# Varying a nanobody against a MaoC-like protein

The surface this nanobody covers runs from the target's N-terminal tail, across a β-strand, to a neighbouring helix, mixing charged and hydrophobic side chains. The target is a MaoC-like domain-containing protein from Alphaproteobacteria. All structures and binding effects here are computed, not measured in a laboratory.

Target sequence: MKKMIYYEDLSVGQKIEIGPISISEKEIIEFAKKFDPQPFHIDKEKAKDSLFGGLCASGWHTCSLYMRMLYDGLLIDLASLGSPGMNQIRWLKPLFPNETIKGELEIISKTPSKSKPNIGSMIIDSKVFNSNNELIMTLQSISIVRRKN

Starting nanobody: QVQLVETGGGLVQPGGSLRLSCAASGFAFAAHYMGWARQVPGKGLEWVSYISTSGTPYYQSSVKGRFTISRDNAKSTVYLQMNSLKPEDTAVYYCARFLFFHNPEGDKPIIIYWGQGTQVTVSS

Here is the predicted structure of the unmutated complex.
Amino acid sequence: MKKMIYYEDLSVGQKIEIGPISISEKEIIEFAKKFDPQPFHIDKEKAKDSLFGGLCASGWHTCSLYMRMLYDGLLIDLASLGSPGMNQIRWLKPLFPNETIKGELEIISKTPSKSKPNIGSMIIDSKVFNSNNELIMTLQSISIVRRKN
Amino acid sequence: QVQLVETGGGLVQPGGSLRLSCAASGFAFAAHYMGWARQVPGKGLEWVSYISTSGTPYYQSSVKGRFTISRDNAKSTVYLQMNSLKPEDTAVYYCARFLFFHNPEGDKPIIIYWGQGTQVTVSS
């Protein structure tokens, strides 16, 4: 038995917890070798001399972990039609090996489509925290969601 | 693909105990609030207890102090220990996946997915 969440089921001001998810050193290095091979994401010794003070995840890897938490925590149950983009991403602190992260979503605004009555858009703010409850990343995204007739 | 399989229901006398188990598969179990809902014939589905991703339990007032929820994320399993059972506890009990909203007016659990259920009957 399953309930689908539509545009009308979400309200401005609602908050939703997402995660947790953990990240290993091996995963950090593997992602960076493919997508962001800067030395401080691949090489532990060179990373010690970096501004980050140690091996850390690419900011884009942190975004991919956020996306997995978002899927598992909301999109799996949401009548989602995807996203046209992000208004803002801020990387505030590094993500280090063997950390666990979690997130909080907030529905900021809802706008029905003028041209397509069966859809609406939402602005969602997201905050991502490390295991010490420090804010490491913020995002503001646009989500397109099917309406229930 | 998502499956929730309940076991442990049965017939028990007032004051007795039962332990329900739920085996979950097909989703990221550790990332979800999990719990139990029940349905009395002719009535809607109502939540009984749920447990956060970190293990914080919540109970309906009618069962608090008598029921204990727990989870084992390694086994993708959620449990409900039901003690001091009353005739009013007679229902079909469903293992459930919850979506948990933090509203300005208070927290709101929404039952999103539930299993086939297990009958619990408390009768003399």

Residues are numbered sequentially along each chain, not by an antibody scheme. Each mutant is made from the template, the best nanobody so far. CDR1, CDR2 and CDR3 are its binding loops.

## Pro104Tyr

The binder's Pro104, in CDR3, only grazes target Gly13. Does Pro104Tyr weaken or strengthen the association?

Prediction: Weakens it.

No reliable bound arrangement emerges, so contacts cannot explain the loss. Proline restricts the backbone and may help shape the loop.

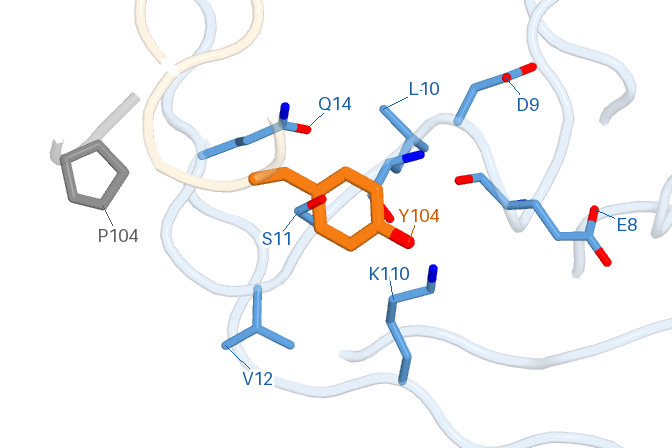
Pro104Tyr laid onto the template's pose, with the old side chain gray, the new one orange and target residues, including Asp9, Leu10 and Gln14, blue. Dashes in these pictures mark polar contacts in a single prediction; the text follows the consensus of the predictions, so the two can differ.

## Ala31Leu/Tyr113Ile

In CDR1, Ala31 brushes target Gly19, while CDR3's Tyr113 rests against target Met1 and Lys2. Is Ala31Leu/Tyr113Ile a gain, a loss or a wash?

Prediction: A loss.

The mutant's placement is uncertain. Isoleucine may cover the target's tail less well than a ring, or leucine may crowd CDR1; the two effects cannot be separated.

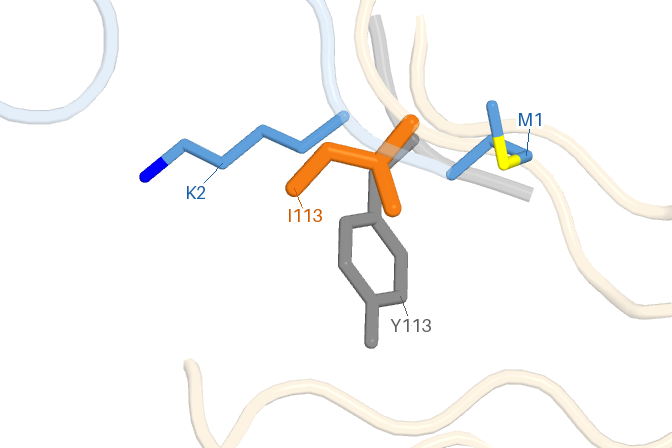
Tyr113Ile beside target Met1 and Lys2.

## Ile112Pro

CDR3's Ile112 forms a backbone hydrogen bond with target Lys3 and leans on target Ile5 and Asp77. Is Ile112Pro likely to harm binding?

Prediction: No, likely neutral.

Proline keeps the backbone bond and the Asp77 contact but loses Ile5. New contacts may compensate: binder Thr53, Arg97 and Trp114 meet target Pro20, Ile76 and Lys3, respectively. The template stays unchanged.

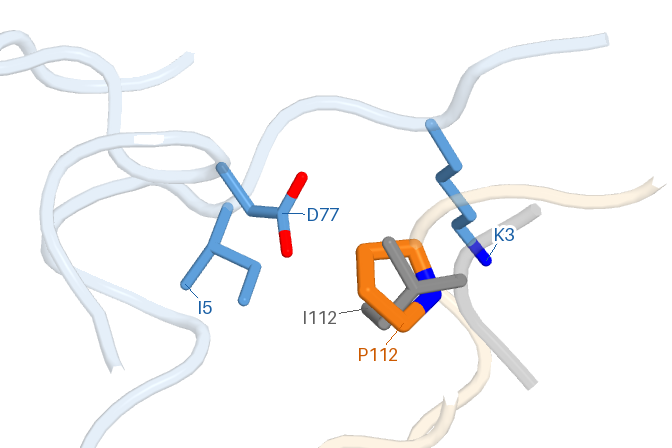
Ile112Pro with target Lys3, Ile5 and Asp77.

## His102Asn

His102 of CDR3 lies along the target's strand, pairing backbones with Lys15, hydrogen-bonding to Glu17 and touching both. Would you keep His102Asn or drop it?

Prediction: Drop it; modelled binding suffers.

There is no dependable structure to inspect. Asparagine can also form hydrogen bonds, but may lack the reach and surface of histidine's ring.

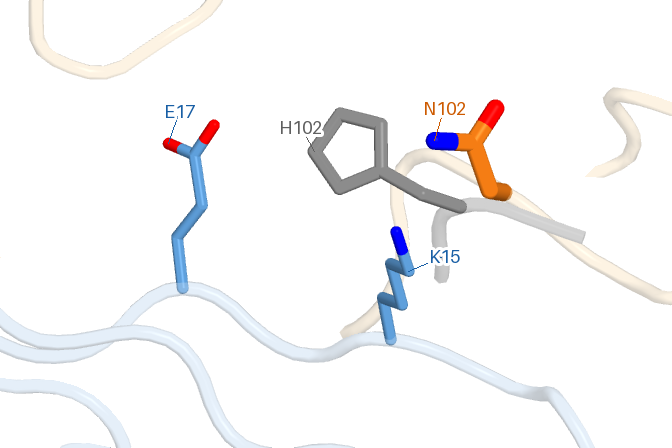
His102Asn beside target Lys15 and Glu17.

## Ile110Pro/Tyr113Met

In CDR3, Ile110 contacts target Lys3, and Tyr113 covers target Met1 and Lys2. Is binding up, down or flat after Ile110Pro/Tyr113Met?

Prediction: Down.

The complex is poorly defined, and either substitution could be responsible. Proline might distort the loop, while flexible methionine might replace a flat ring poorly.

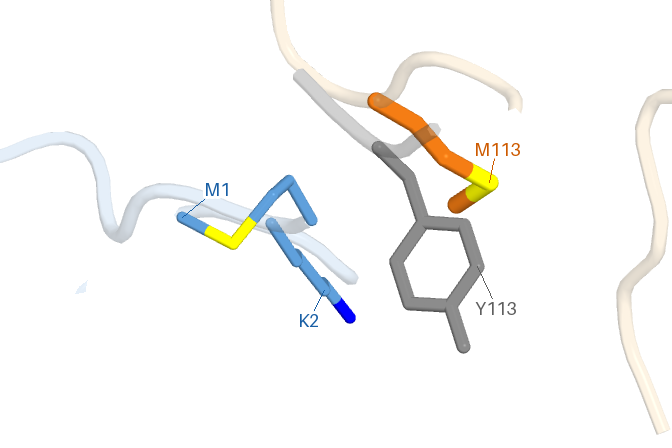
Tyr113Met with target Met1 and Lys2.

## Arg97His

At the base of CDR3, Arg97 forms a salt bridge with target Asp77. Does Arg97His help, hurt or make no difference?

Prediction: It hurts.

Histidine is shorter and mostly uncharged at neutral pH, so it probably gives up the salt bridge, though the model is too uncertain to show this.

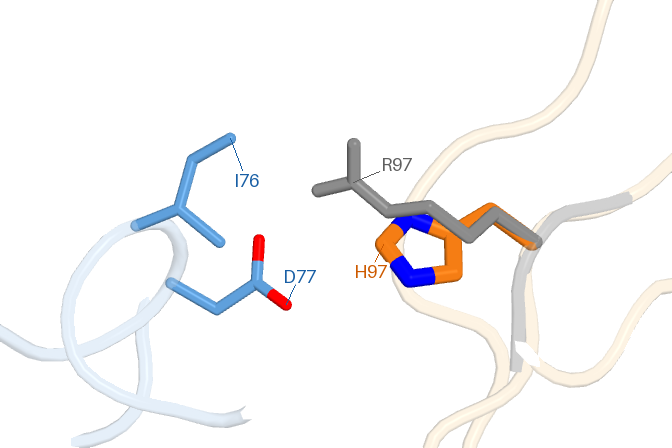
Arg97His laid onto the template's pose, near target Ile76 and Asp77.

## Tyr33Thr/Leu99Met

CDR1's Tyr33 hydrogen-bonds to target Glu17, and CDR3's Leu99 sits against target Ile5. Does Tyr33Thr/Leu99Met weaken or strengthen the association?

Prediction: Weakens it.

No trustworthy pose shows which substitution matters. Threonine may be too short to reach the glutamate, and methionine may fit less snugly than branched leucine.

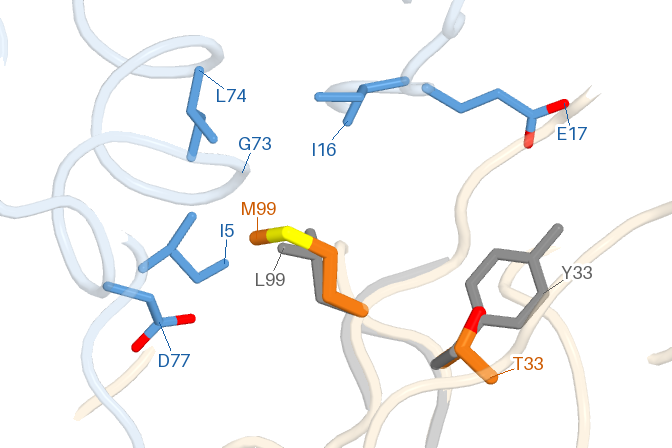
Tyr33Thr/Leu99Met among target Ile5, Ile16, Glu17 and Leu74.

## Tyr33Arg

Here the binder's Tyr33, hydrogen-bonded to target Glu17, changes alone. Is Tyr33Arg a gain, a loss or a wash?

Prediction: A loss.

A positive charge near glutamate looks attractive, yet this mutant cannot be placed with confidence. On this template, charge pairing may not make up for losing the rigid ring.

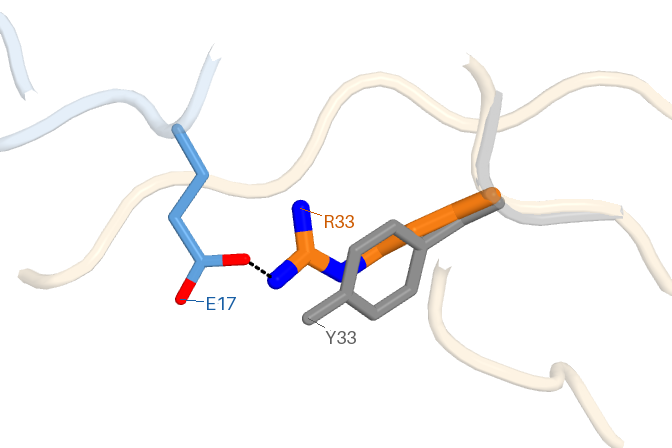
Tyr33Arg beside target Glu17.

## His32Arg

His32, in CDR1, hydrogen-bonds to the backbone of Asp72 in the target's helix. Is His32Arg likely to harm binding?

Prediction: No, likely beneficial, and by a large margin.

Arginine keeps that bond, lies against target Gly73 and forms a salt bridge with target Asp77. Binder Leu99 also gains contact with target Leu74. Arginine's length and charge probably suit the acidic helix, letting it reach a new partner without releasing the old one. This mutant becomes the template.

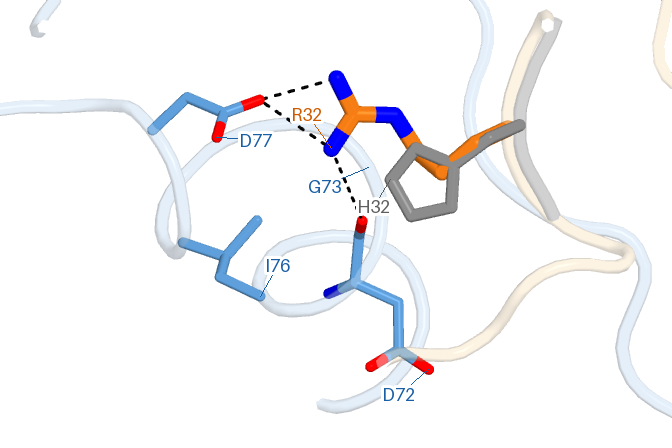
His32Arg with target Asp72, Gly73, Ile76 and Asp77.

## Phe101Leu/Ile112Thr

CDR3's Phe101 nestles against target Leu10, Gln14 and Ile16. Binder Ile112 pairs backbones with target Lys3 and touches target Ile5 and Asp77. Would you keep Phe101Leu/Ile112Thr or drop it?

Prediction: Keep it; computed binding improves.

Those contacts all survive, and threonine adds a hydrogen bond to target Asp77. Binder Leu99 now reaches target Ile16, and binder Ile110 reaches target Ile5. A hydroxyl plausibly suits the aspartate, while the smaller leucine may let its neighbours settle closer. Neither can take sole credit, and both join Arg32 in the template.

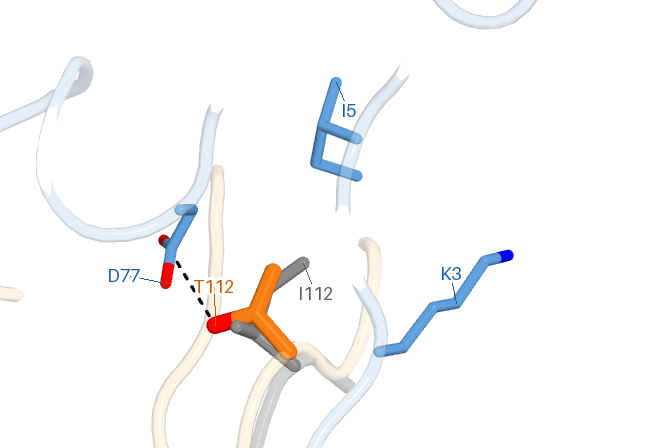
Ile112Thr with target Lys3, Ile5 and Asp77.

## Ile110Phe

The binder's Ile110 now spans target Lys3 and Ile5. Is binding up, down or flat after Ile110Phe?

Prediction: Down.

Phenylalanine holds only Ile5. Binder Trp114 picks up target Lys3, but binder Leu99 loses target Ile16, suggesting that the bulky ring disturbs nearby packing.

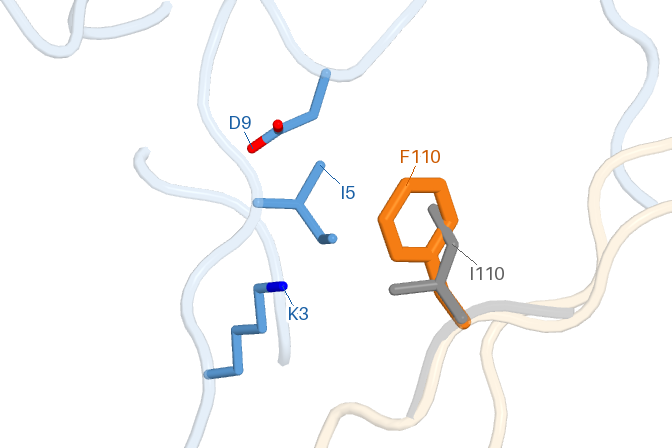
Ile110Phe near target Lys3, Ile5 and Asp9.

## Ala31Ser

The binder's Ala31 makes only glancing contact with target Gly19, Pro20 and Asp72. Does Ala31Ser help, hurt or make no difference?

Prediction: No real difference.

Serine hydrogen-bonds to the backbone of target Pro20. At the interface's rim, that may simply replace a bond to water. The template keeps alanine.

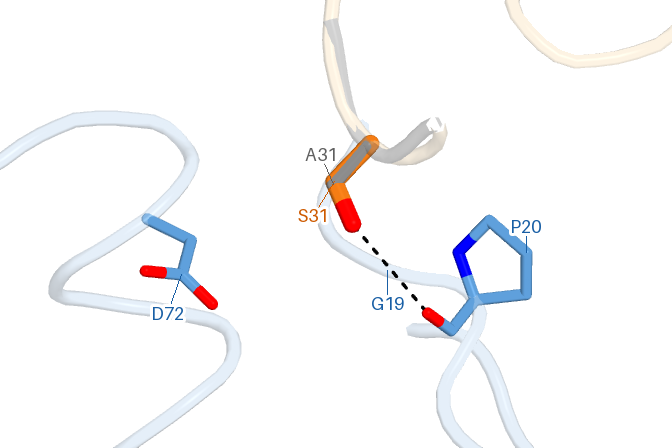
Ala31Ser with target Gly19, Pro20 and Asp72.

## Thr112Lys/Tyr113Trp

Binder Thr112 touches target Ile5 and hydrogen-bonds to the target's Asp77 and Lys3 backbone. Binder Tyr113 lies over target Met1 and Lys2. Does Thr112Lys/Tyr113Trp weaken or strengthen the association?

Prediction: Weakens it greatly.

No convincing complex emerges. Enlarging adjacent residues may crowd the backbone pairing with the target's tail, and threonine's hydroxyl is gone too. Each substitution's share is unknown.

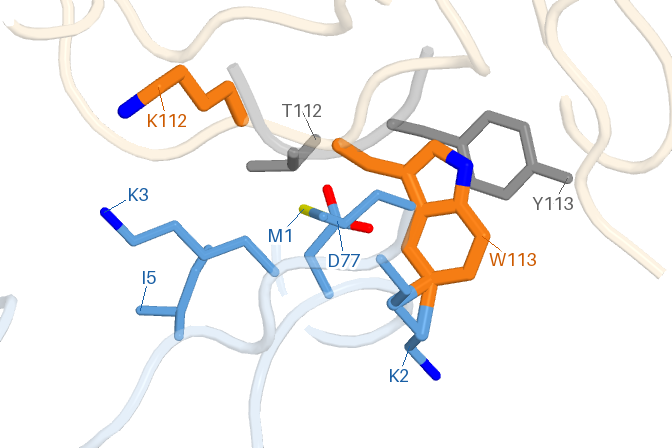
Thr112Lys/Tyr113Trp with target Met1, Lys2, Lys3, Ile5 and Asp77.

## Leu99Gln

The binder's Leu99 sits among target Ile5, Ile16 and Leu74. Is Leu99Gln a gain, a loss or a wash?

Prediction: A loss.

Glutamine retains only Ile5. Binder Ile110 also leaves target Lys3 and Ile5, although binder Trp114 gains Lys3. A polar amide is probably a poor match for this hydrophobic patch.

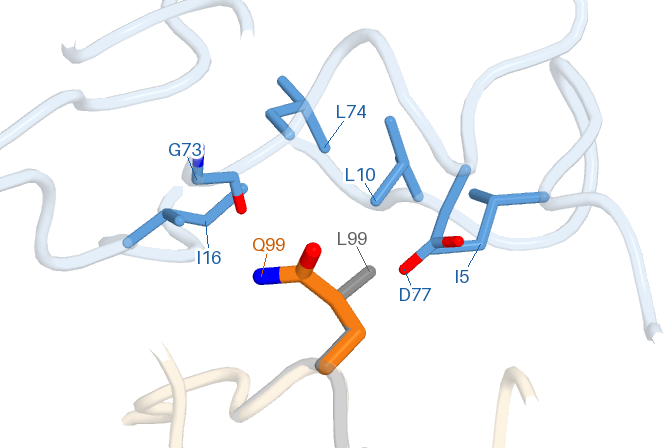
Leu99Gln among target Ile5, Leu10, Ile16 and Leu74.

## Leu101Ile

The binder's Leu101 contacts target Leu10, Gln14 and Ile16. Is Leu101Ile likely to harm binding?

Prediction: No, likely neutral.

Isoleucine loses Leu10 but keeps the others, so the position seems to tolerate a differently branched hydrophobic side chain. Leucine stays in the template.

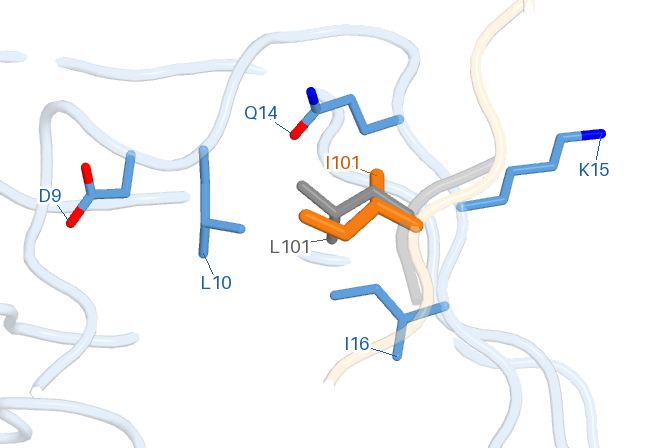
Leu101Ile near target Leu10, Gln14 and Ile16.

## Tyr33Arg/Thr53Lys

Binder Tyr33 rests against target Glu17 and hydrogen-bonds to it, while CDR2's Thr53 skims target Gly19 and Pro20. Would you keep Tyr33Arg/Thr53Lys or drop it?

Prediction: Either way; expected binding hardly shifts.

Arginine forms a salt bridge with target Glu17, and lysine hydrogen-bonds to the backbone of target Gly19. However, binder His102 loses its hydrogen bond to Glu17, and binder Leu99 loses target Ile16, so the effects may cancel. Tyr33Arg alone fares worse on the starting design; either the lysine or the newer template could explain the difference. Neither substitution is carried forward.

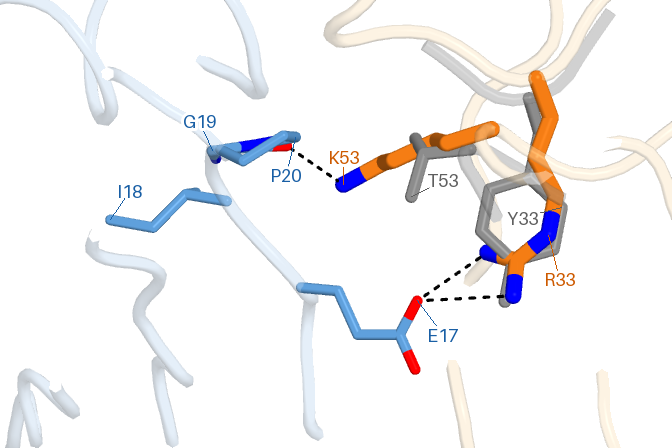
Tyr33Arg/Thr53Lys with target Glu17, Ile18, Gly19 and Pro20.

## The best design: His32Arg/Phe101Leu/Ile112Thr

The top-ranked design has a confidently modelled interface and is predicted to bind far better than the start.

Final nanobody: QVQLVETGGGLVQPGGSLRLSCAASGFAFAARYMGWARQVPGKGLEWVSYISTSGTPYYQSSVKGRFTISRDNAKSTVYLQMNSLKPEDTAVYYCARFLFLHNPEGDKPIITYWGQGTQVTVSS

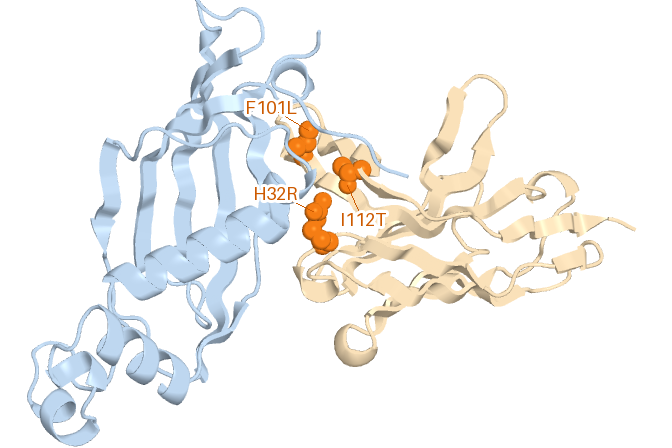
The whole final complex, target pale blue and binder pale orange, with the His32Arg/Phe101Leu/Ile112Thr side chains as orange spheres.

## What this target wants

At the helix, the predictions favor surrounding target Asp77 with complementary partners: long, positive arginines at binder positions 32 and 97, and a small hydroxyl-bearing threonine at 112, though threonine is only tested alongside Phe101Leu.

Over the target's hydrophobic Ile5, Leu10, Ile16 and Leu74, they favor medium-sized aliphatic binder residues: leucine at 99, leucine or isoleucine at 101, and isoleucine at 110. Backbone hydrogen bonds flank this patch, joining binder His102 to target Lys15, and binder Thr112 and framework Trp114 to the target's tail. The binder's Tyr33, His102, Pro104 and Tyr113 are best retained.

The predictions disfavor a polar amide at binder position 99, a bulky ring at 110, shorter replacements at 97 or 102, and enlarging 112 and 113 together. Extra hydrogen bonds at the rim, from 31 or 53, bring no clear predicted gain in these mutants.